Side-chain swaps in a minibinder against FliW

A leucine in a loop of the flagellar assembly factor FliW, from Actinomycetota, lies where two helices of a 64-residue minibinder meet this target. Around it the starting design covers further nonpolar residues, while a short binder strand pairs with the target backbone.

The target sequence is MTTRTMSRPIEATMTDPSLGLPTISMAIPMPGFPGHREFVLVRLNDDGLLYALTSVDDPELRFLVAPPEPFFPEYAPEIDESVFAALNTKDPDRVLLLTVITASKEETTANLLAPIVVDRDSMRAMQTILTGSGYPVRAIMNRAF

The starting design is MKKYKIKYTKEEIIENLEFLKNNFPPYYYKYSKSQKELFEEVYKLFIEILKKRGFTEGEIKRRI

In silico complex, binder last:
Amino acid sequence: MTTRTMSRPIEATMTDPSLGLPTISMAIPMPGFPGHREFVLVRLNDDGLLYALTSVDDPELRFLVAPPEPFFPEYAPEIDESVFAALNTKDPDRVLLLTVITASKEETTANLLAPIVVDRDSMRAMQTILTGSGYPVRAIMNRAF
Amino acid sequence: MKKYKIKYTKEEIIENLEFLKNNFPPYYYKYSKSQKELFEEVYKLFIEILKKRGFTEGEIKRRI
Repeated sequence: MTTRTMSRPIEATMTDPSLGLPTISMAIPMPGFPGHREFVLVRLNDDGLLYALTSVDDPELRFLVAPPEPFFPEYAPEIDESVFAALNTKDPDRVLLLTVITASKEETTANLLAPIVVDRDSMRAMQTILTGSGYPVRAIMNRAF
Repeated sequence: MKKYKIKYTKEEIIENLEFLKNNFPPYYYKYSKSQKELFEEVYKLFIEILKKRGFTEGEIKRRI
């Protein structure tokens, strides 16, 4: 965070309907969370590497996410055309990928099997399972210790 | 022929990171001290990984 608002505290507006934050709209709810369609993506560091995908309807429902490609150079998922149809994507080259991060003191992993596909133009998104791809649910990022 | 392969060049990866940074500002949510400490450790790990992959400090820390 490099700039503060002189007249409006940022932290007071997370669930406010007047909040100007961009939202990500799930075209299909994430598995296990059928009542949650609208999310905000909150940057958790100044450099923008780790984010919280937080439900508008329940701020306690949040997922740590990050784009996988900077960290996994061989990651090249094949996304079914049905995902782009569900997102109403005009240009598949305009999507971004996010993966759910699970973090503990012992290890940090990324779910490479089930990326969240985000259309940059519409901010619609969908989590898709890459069945048969061989990508792991818990791809280890840190083997340290 | 009904699948699209997603693969980005290094330049496109950097552009995607900037897109996320520029479009999703920091909003401070109430996190516990232990959660904030965990986020900081994950961030440090991410920086280490990117540096090992040849990303420069400038490529990682681009300003908005």

All structures and binding outcomes described here are predicted by computation, and none is measured. Each variant is made from the current lead, initially the starting design, and its swaps are carried forward only if it replaces that lead.

The first variant changes leucine 17 to alanine, proline 26 to valine, tyrosine 27 to valine and phenylalanine 39 to asparagine, and is predicted to be a far weaker binder. The original residues touch target Leu49, Arg43, Leu21 and Leu44, respectively. No reliable bound structure emerges, so lost nonpolar contact is only a plausible cause.

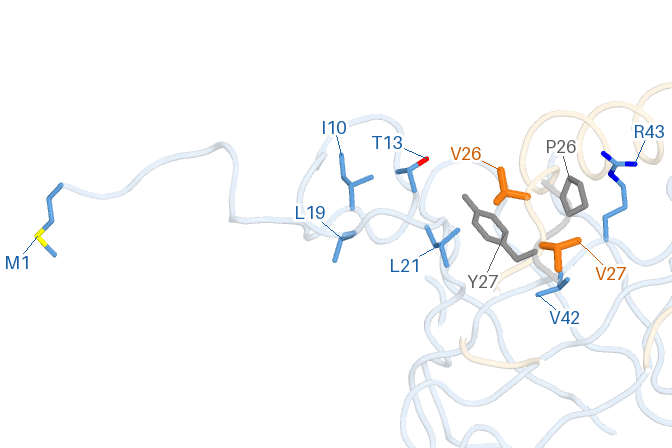
Proline 26 and tyrosine 27 to valine near target Leu21, Val42 and Arg43, with old side chains gray, new ones orange and target residues blue. Here and below, any dashes link polar atoms that lie close in one sampled model; the description keeps to bonds found in a majority of the models.

After phenylalanine 39 to lysine alone, predicted binding deteriorates sharply. The ring, on the second helix, lies against target Leu44, Leu50 and Leu64, whereas lysine only hydrogen bonds to the Leu44 backbone. This leucine patch appears poorly suited to a charge.

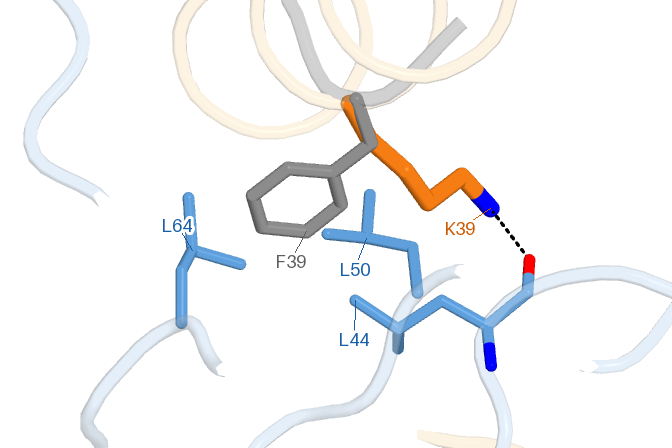
Phenylalanine 39 to lysine beside target Leu44, Leu50 and Leu64.

With proline 25 to tryptophan, tyrosine 27 to methionine, tyrosine 29 to phenylalanine and isoleucine 49 to leucine, the modelled complex is less tight than the current lead's. Binder Trp25 loses the proline's contact with target Leu21, while Met27 and Phe29 reach target Pro17 and Val42. Position 49 keeps its partners, which suggests that the cost lies in the binder's loop.

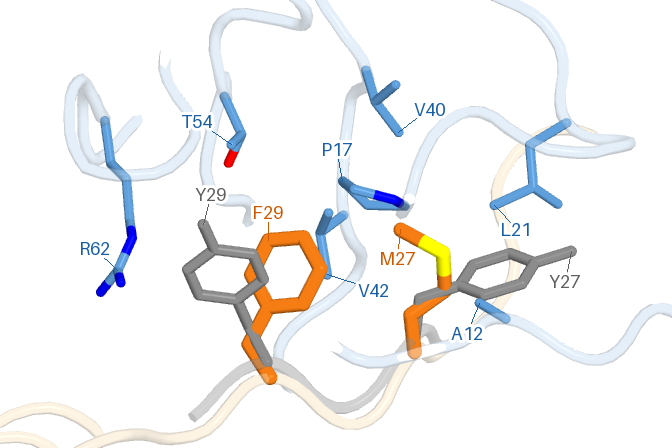
Tyrosine 27 to methionine and tyrosine 29 to phenylalanine near target Pro17, Leu21 and Val42.

Combining lysine 7 to arginine, isoleucine 13 to leucine, tyrosine 31 to leucine and phenylalanine 46 to tyrosine looks like a large step backward in the prediction. The binder cannot be placed with confidence. Its Phe46 normally nestles among target Leu49, Leu50, Ala66 and Phe71, where a hydroxyl may be costly to bury, although that swap is not isolated.

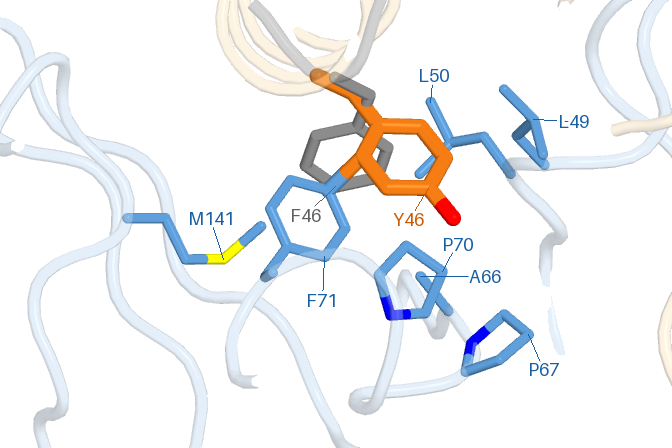
Phenylalanine 46 to tyrosine among target Leu49, Leu50, Ala66 and Phe71.

Isoleucine 60 to tyrosine seems favorable to predicted binding, and this variant becomes the current lead. On the third helix, isoleucine grazes target Asp47 and Leu49, and tyrosine only Asp47. These contacts do not explain the gain.

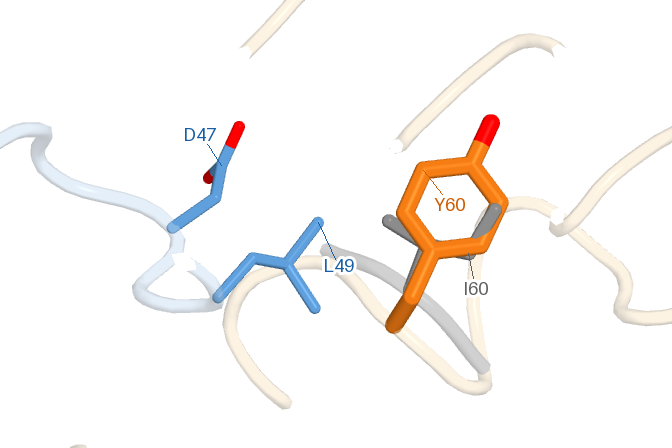
Isoleucine 60 to tyrosine near target Asp47 and Leu49.

For tyrosine 8 to arginine with phenylalanine 39 to valine, the computed outcome is positive, and both swaps are carried forward. Binder Arg8 keeps the hydrogen bond to the target's Val95 backbone, adding another to the Asp93 backbone and a salt bridge with Glu69. Binder Val39 reaches only Leu44 of the target's leucine patch. The charge pairing may outweigh that loss, but the effects are not separated.

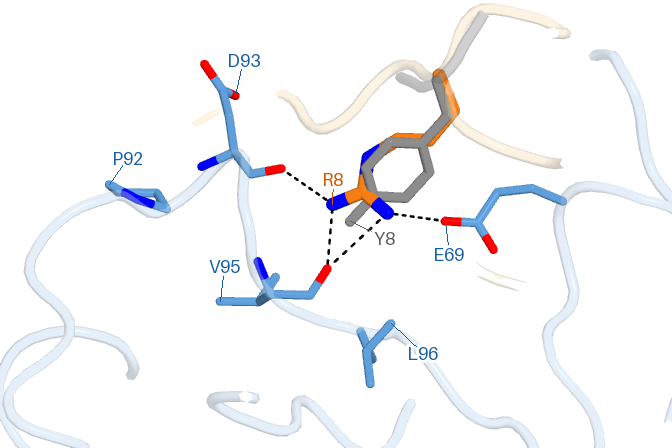
Tyrosine 8 to arginine beside target Glu69, Asp93 and Val95.

The variant with arginine 8 to proline, leucine 45 to tyrosine, lysine 52 to arginine and lysine 61 to arginine is expected to be a much weaker binder. Proline gives up the salt bridge and hydrogen bonds of Arg8, and binder Pro25 and Tyr27 lose their backbone bonds to target Arg43. New bonds from Tyr45 to the target backbone and a salt bridge from Arg61 to target Asp47 apparently cannot compensate.

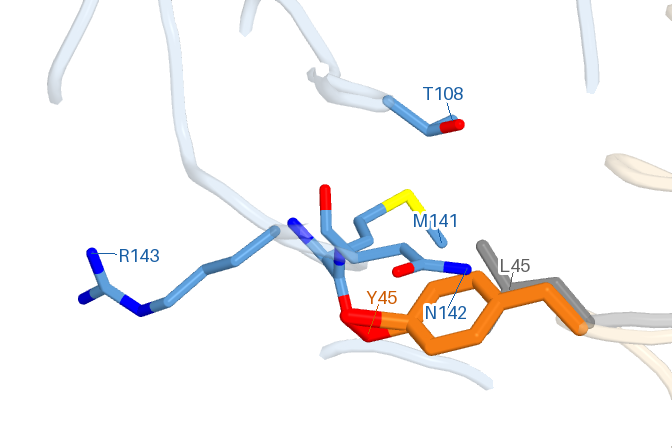
Leucine 45 to tyrosine near target Thr108, Met141 and Asn142.

Following tyrosine 27 to alanine, leucine 38 to glutamate, leucine 45 to valine and lysine 61 to arginine, modelled binding deteriorates. Binder Ala27 retains its backbone bond to target Arg43 but no longer reaches Met14, and binder Glu38 brings a charge against target Leu64 and Ala103. Either change could weaken nonpolar packing.

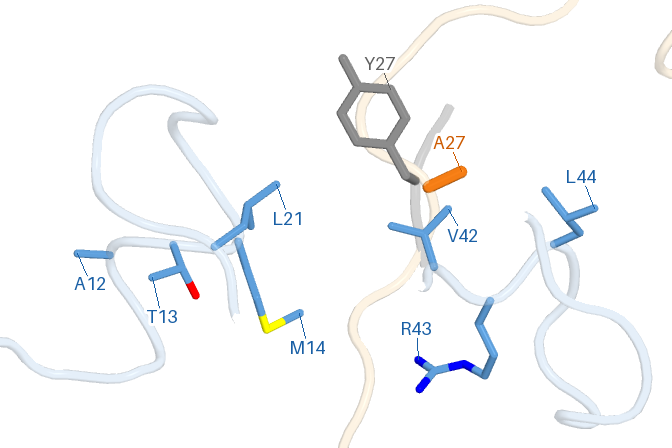
Tyrosine 27 to alanine near target Met14, Val42 and Arg43.

The complex carrying leucine 20 to arginine, valine 39 to tyrosine, tyrosine 43 to asparagine and lysine 52 to glutamate is predicted to hold less tightly. Binder Tyr39 regains the leucine patch, but Asn43 loses the ring's contacts with target Asp47 and Leu49. Binder Arg20 also sets a charge among target Tyr51, Pro67 and Leu96, which probably suit leucine better.

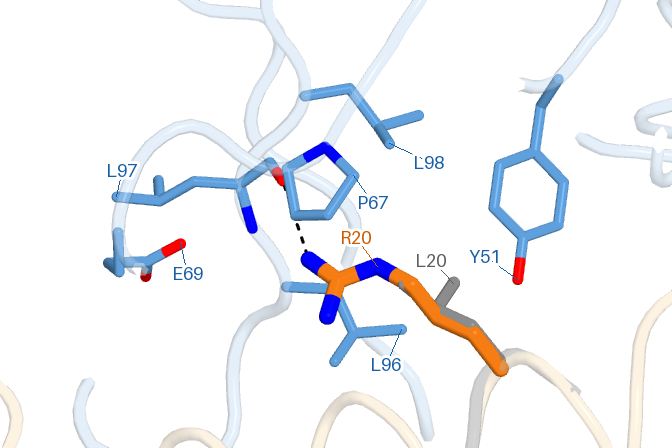
Leucine 20 to arginine among target Tyr51, Pro67 and Leu96.

Together, arginine 8 to phenylalanine, valine 39 to tyrosine, tyrosine 43 to threonine and lysine 52 to isoleucine look like a major setback for computed binding. The salt bridge to target Glu69 disappears, and binder positions 39 and 43 lose consistent contact. The whole binder also shifts, making the loss hard to assign.

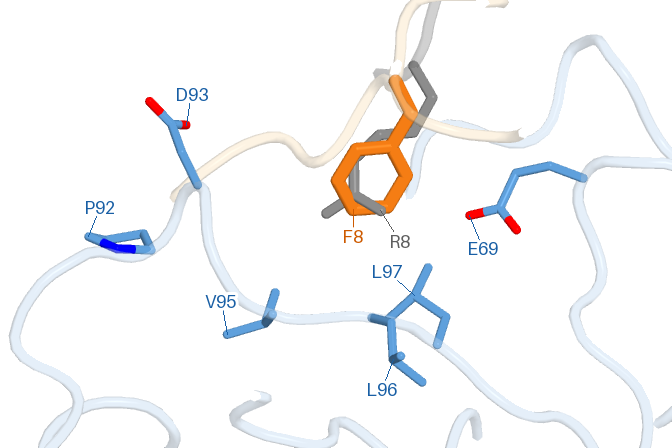
Arginine 8 to phenylalanine beside target Glu69, Asp93 and Val95.

Glutamate 48 to glutamine with lysine 52 to valine seems inconsequential for predicted binding, and neither is kept. Both second-helix positions trade a glancing approach to target Arg143 for contact with the terminal Phe145, which may be too peripheral to matter.

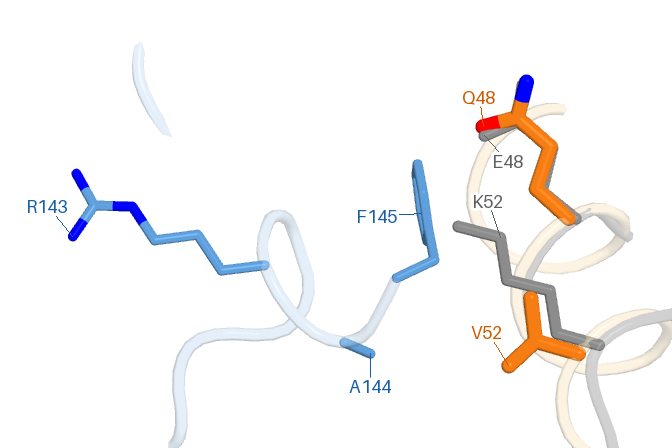
Glutamate 48 to glutamine and lysine 52 to valine near target Arg143 and Phe145.

For isoleucine 64 to leucine, the computed outcome is flat, and the current lead stands. Neither side chain at the binder's last position engages the target consistently.

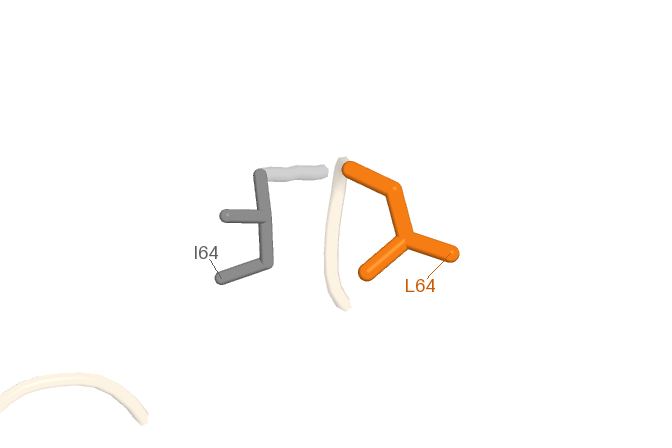
Isoleucine 64 to leucine, with no target residue near enough to draw.

Lysine 30 to arginine with leucine 50 to tryptophan gives a weaker predicted binder. Position 30 is marginal to the interface either way. Binder Leu50 fits against target Leu49, Pro70 and Phe71, whereas tryptophan meets target Pro73 and bonds to the Pro70 backbone, suggesting that the indole is too bulky for the original space.

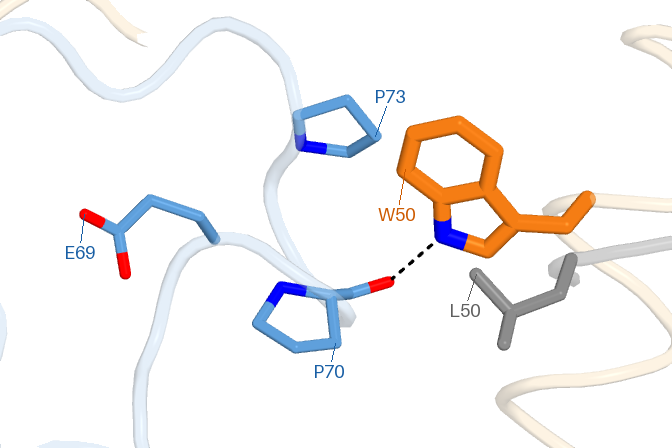
Leucine 50 to tryptophan near target Glu69, Pro70 and Pro73, with the old binder laid onto the new pose.

After lysine 3 to methionine, phenylalanine 24 to tyrosine, leucine 38 to tyrosine and phenylalanine 55 to aspartate, predicted binding falls steeply. Binder Tyr24 loses target Ile24 and brings a hydroxyl into a largely nonpolar pocket, while Asp55 gives up a faint contact with target Pro70. Burying that hydroxyl or disturbing the binder's own fold could contribute, though the contacts at positions 3 and 38 change too.

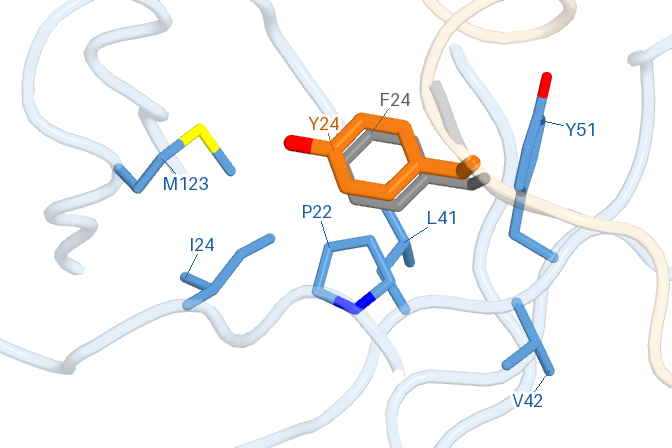
Phenylalanine 24 to tyrosine among target Pro22, Ile24, Leu41, Tyr51 and Met123.

With leucine 17 to alanine, valine 39 to phenylalanine, arginine 63 to isoleucine and isoleucine 64 to leucine, the modelled complex is tighter, and all four swaps enter the current lead. Binder Ala17 largely withdraws from target Leu49, which is now met by the previously unengaged binder positions 63 and 64. Binder Phe39 recovers target Leu64. The swap at 64 is neutral alone, so the tail may need its new nonpolar neighbor or the room left by alanine.

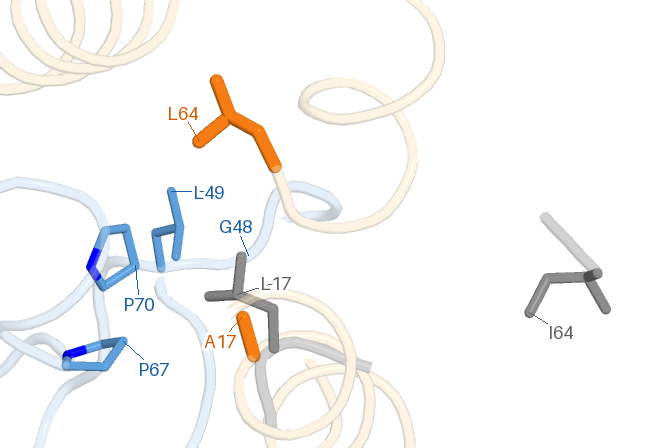
Leucine 17 to alanine and isoleucine 64 to leucine around target Leu49 and Pro70.

Lysine 3 to tyrosine with tyrosine 4 to tryptophan looks like a wash in the prediction and is not retained. Binder Tyr3 adds target Asp80, while Trp4 reproduces the tyrosine's contacts, including the backbone bond to target Ile79. The strand appears to accept either aromatic residue at position 4.

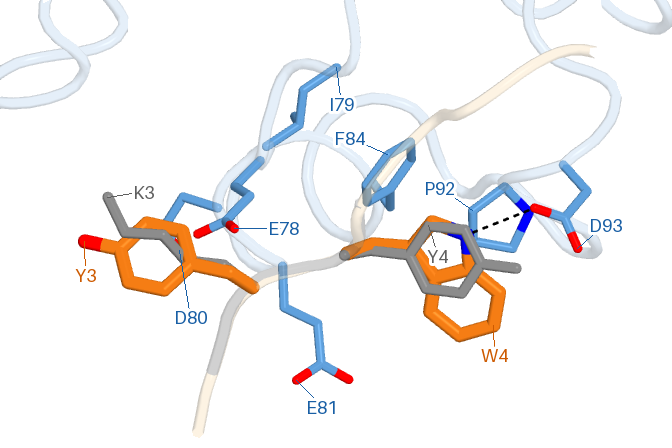
Lysine 3 to tyrosine and tyrosine 4 to tryptophan along target Glu78, Ile79 and Phe84.

The combination of lysine 7 to glutamate, lysine 21 to glutamine, proline 25 to aspartate and leucine 64 to methionine seems unfavorable to computed binding. Binder Glu7 loses the hydrogen bond to target Pro73, Gln21 loses target Gly48, and Asp25 loses target Pro22, although Met64 still meets target Leu49. Added negative charge may also sit poorly against this acidic target.

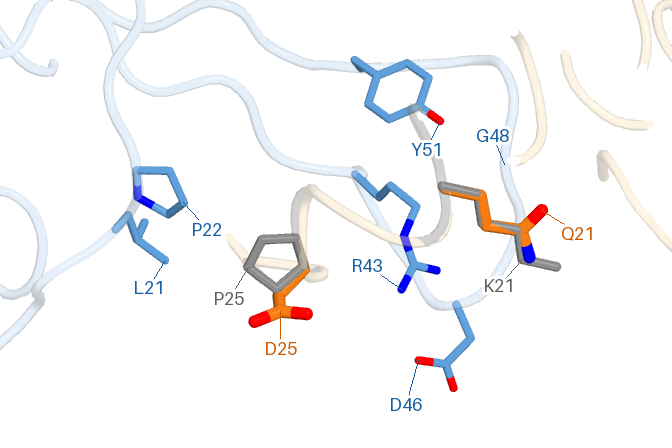
Lysine 21 to glutamine and proline 25 to aspartate near target Pro22, Arg43 and Gly48.

The best design overall carries Arg8, Ala17, Tyr60, Ile63 and Leu64, with Phe39 restored, and is predicted to bind far better than the start, through a confidently modelled interface.

Its sequence is MKKYKIKRTKEEIIENAEFLKNNFPPYYYKYSKSQKELFEEVYKLFIEILKKRGFTEGEYKRIL

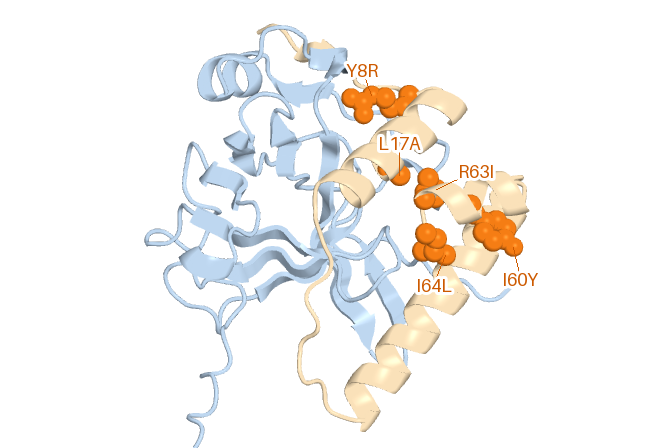
The final complex, with the target pale blue, the binder pale orange and side chains that differ from the start as orange spheres.

The predictions favor a binder that covers the target's Leu44, Leu49, Leu50 and Phe71 with nonpolar side chains: phenylalanine at binder positions 39 and 46, leucine at 50, and aliphatic residues at 63 and 64 alongside a small residue at 17. Valine can serve at 39, at least with Arg8. Binder Leu20 and Phe24 extend this cover around target Tyr51, and tyrosine is favored at 60 for reasons the contacts leave open. The polar anchors are binder Arg8 against target Glu69, the strand pairing along target Ile79, and the backbone bonds from binder Pro25 and Tyr27 to target Arg43.

The predictions most clearly disfavor lysine at binder position 39. With less certainty, because the swaps come in groups, they also argue against charges at 20 and 38, hydroxyls on the rings at 24 and 46, tryptophan at 50, and giving up the binder's Arg8, Pro25, Tyr27 or Tyr43.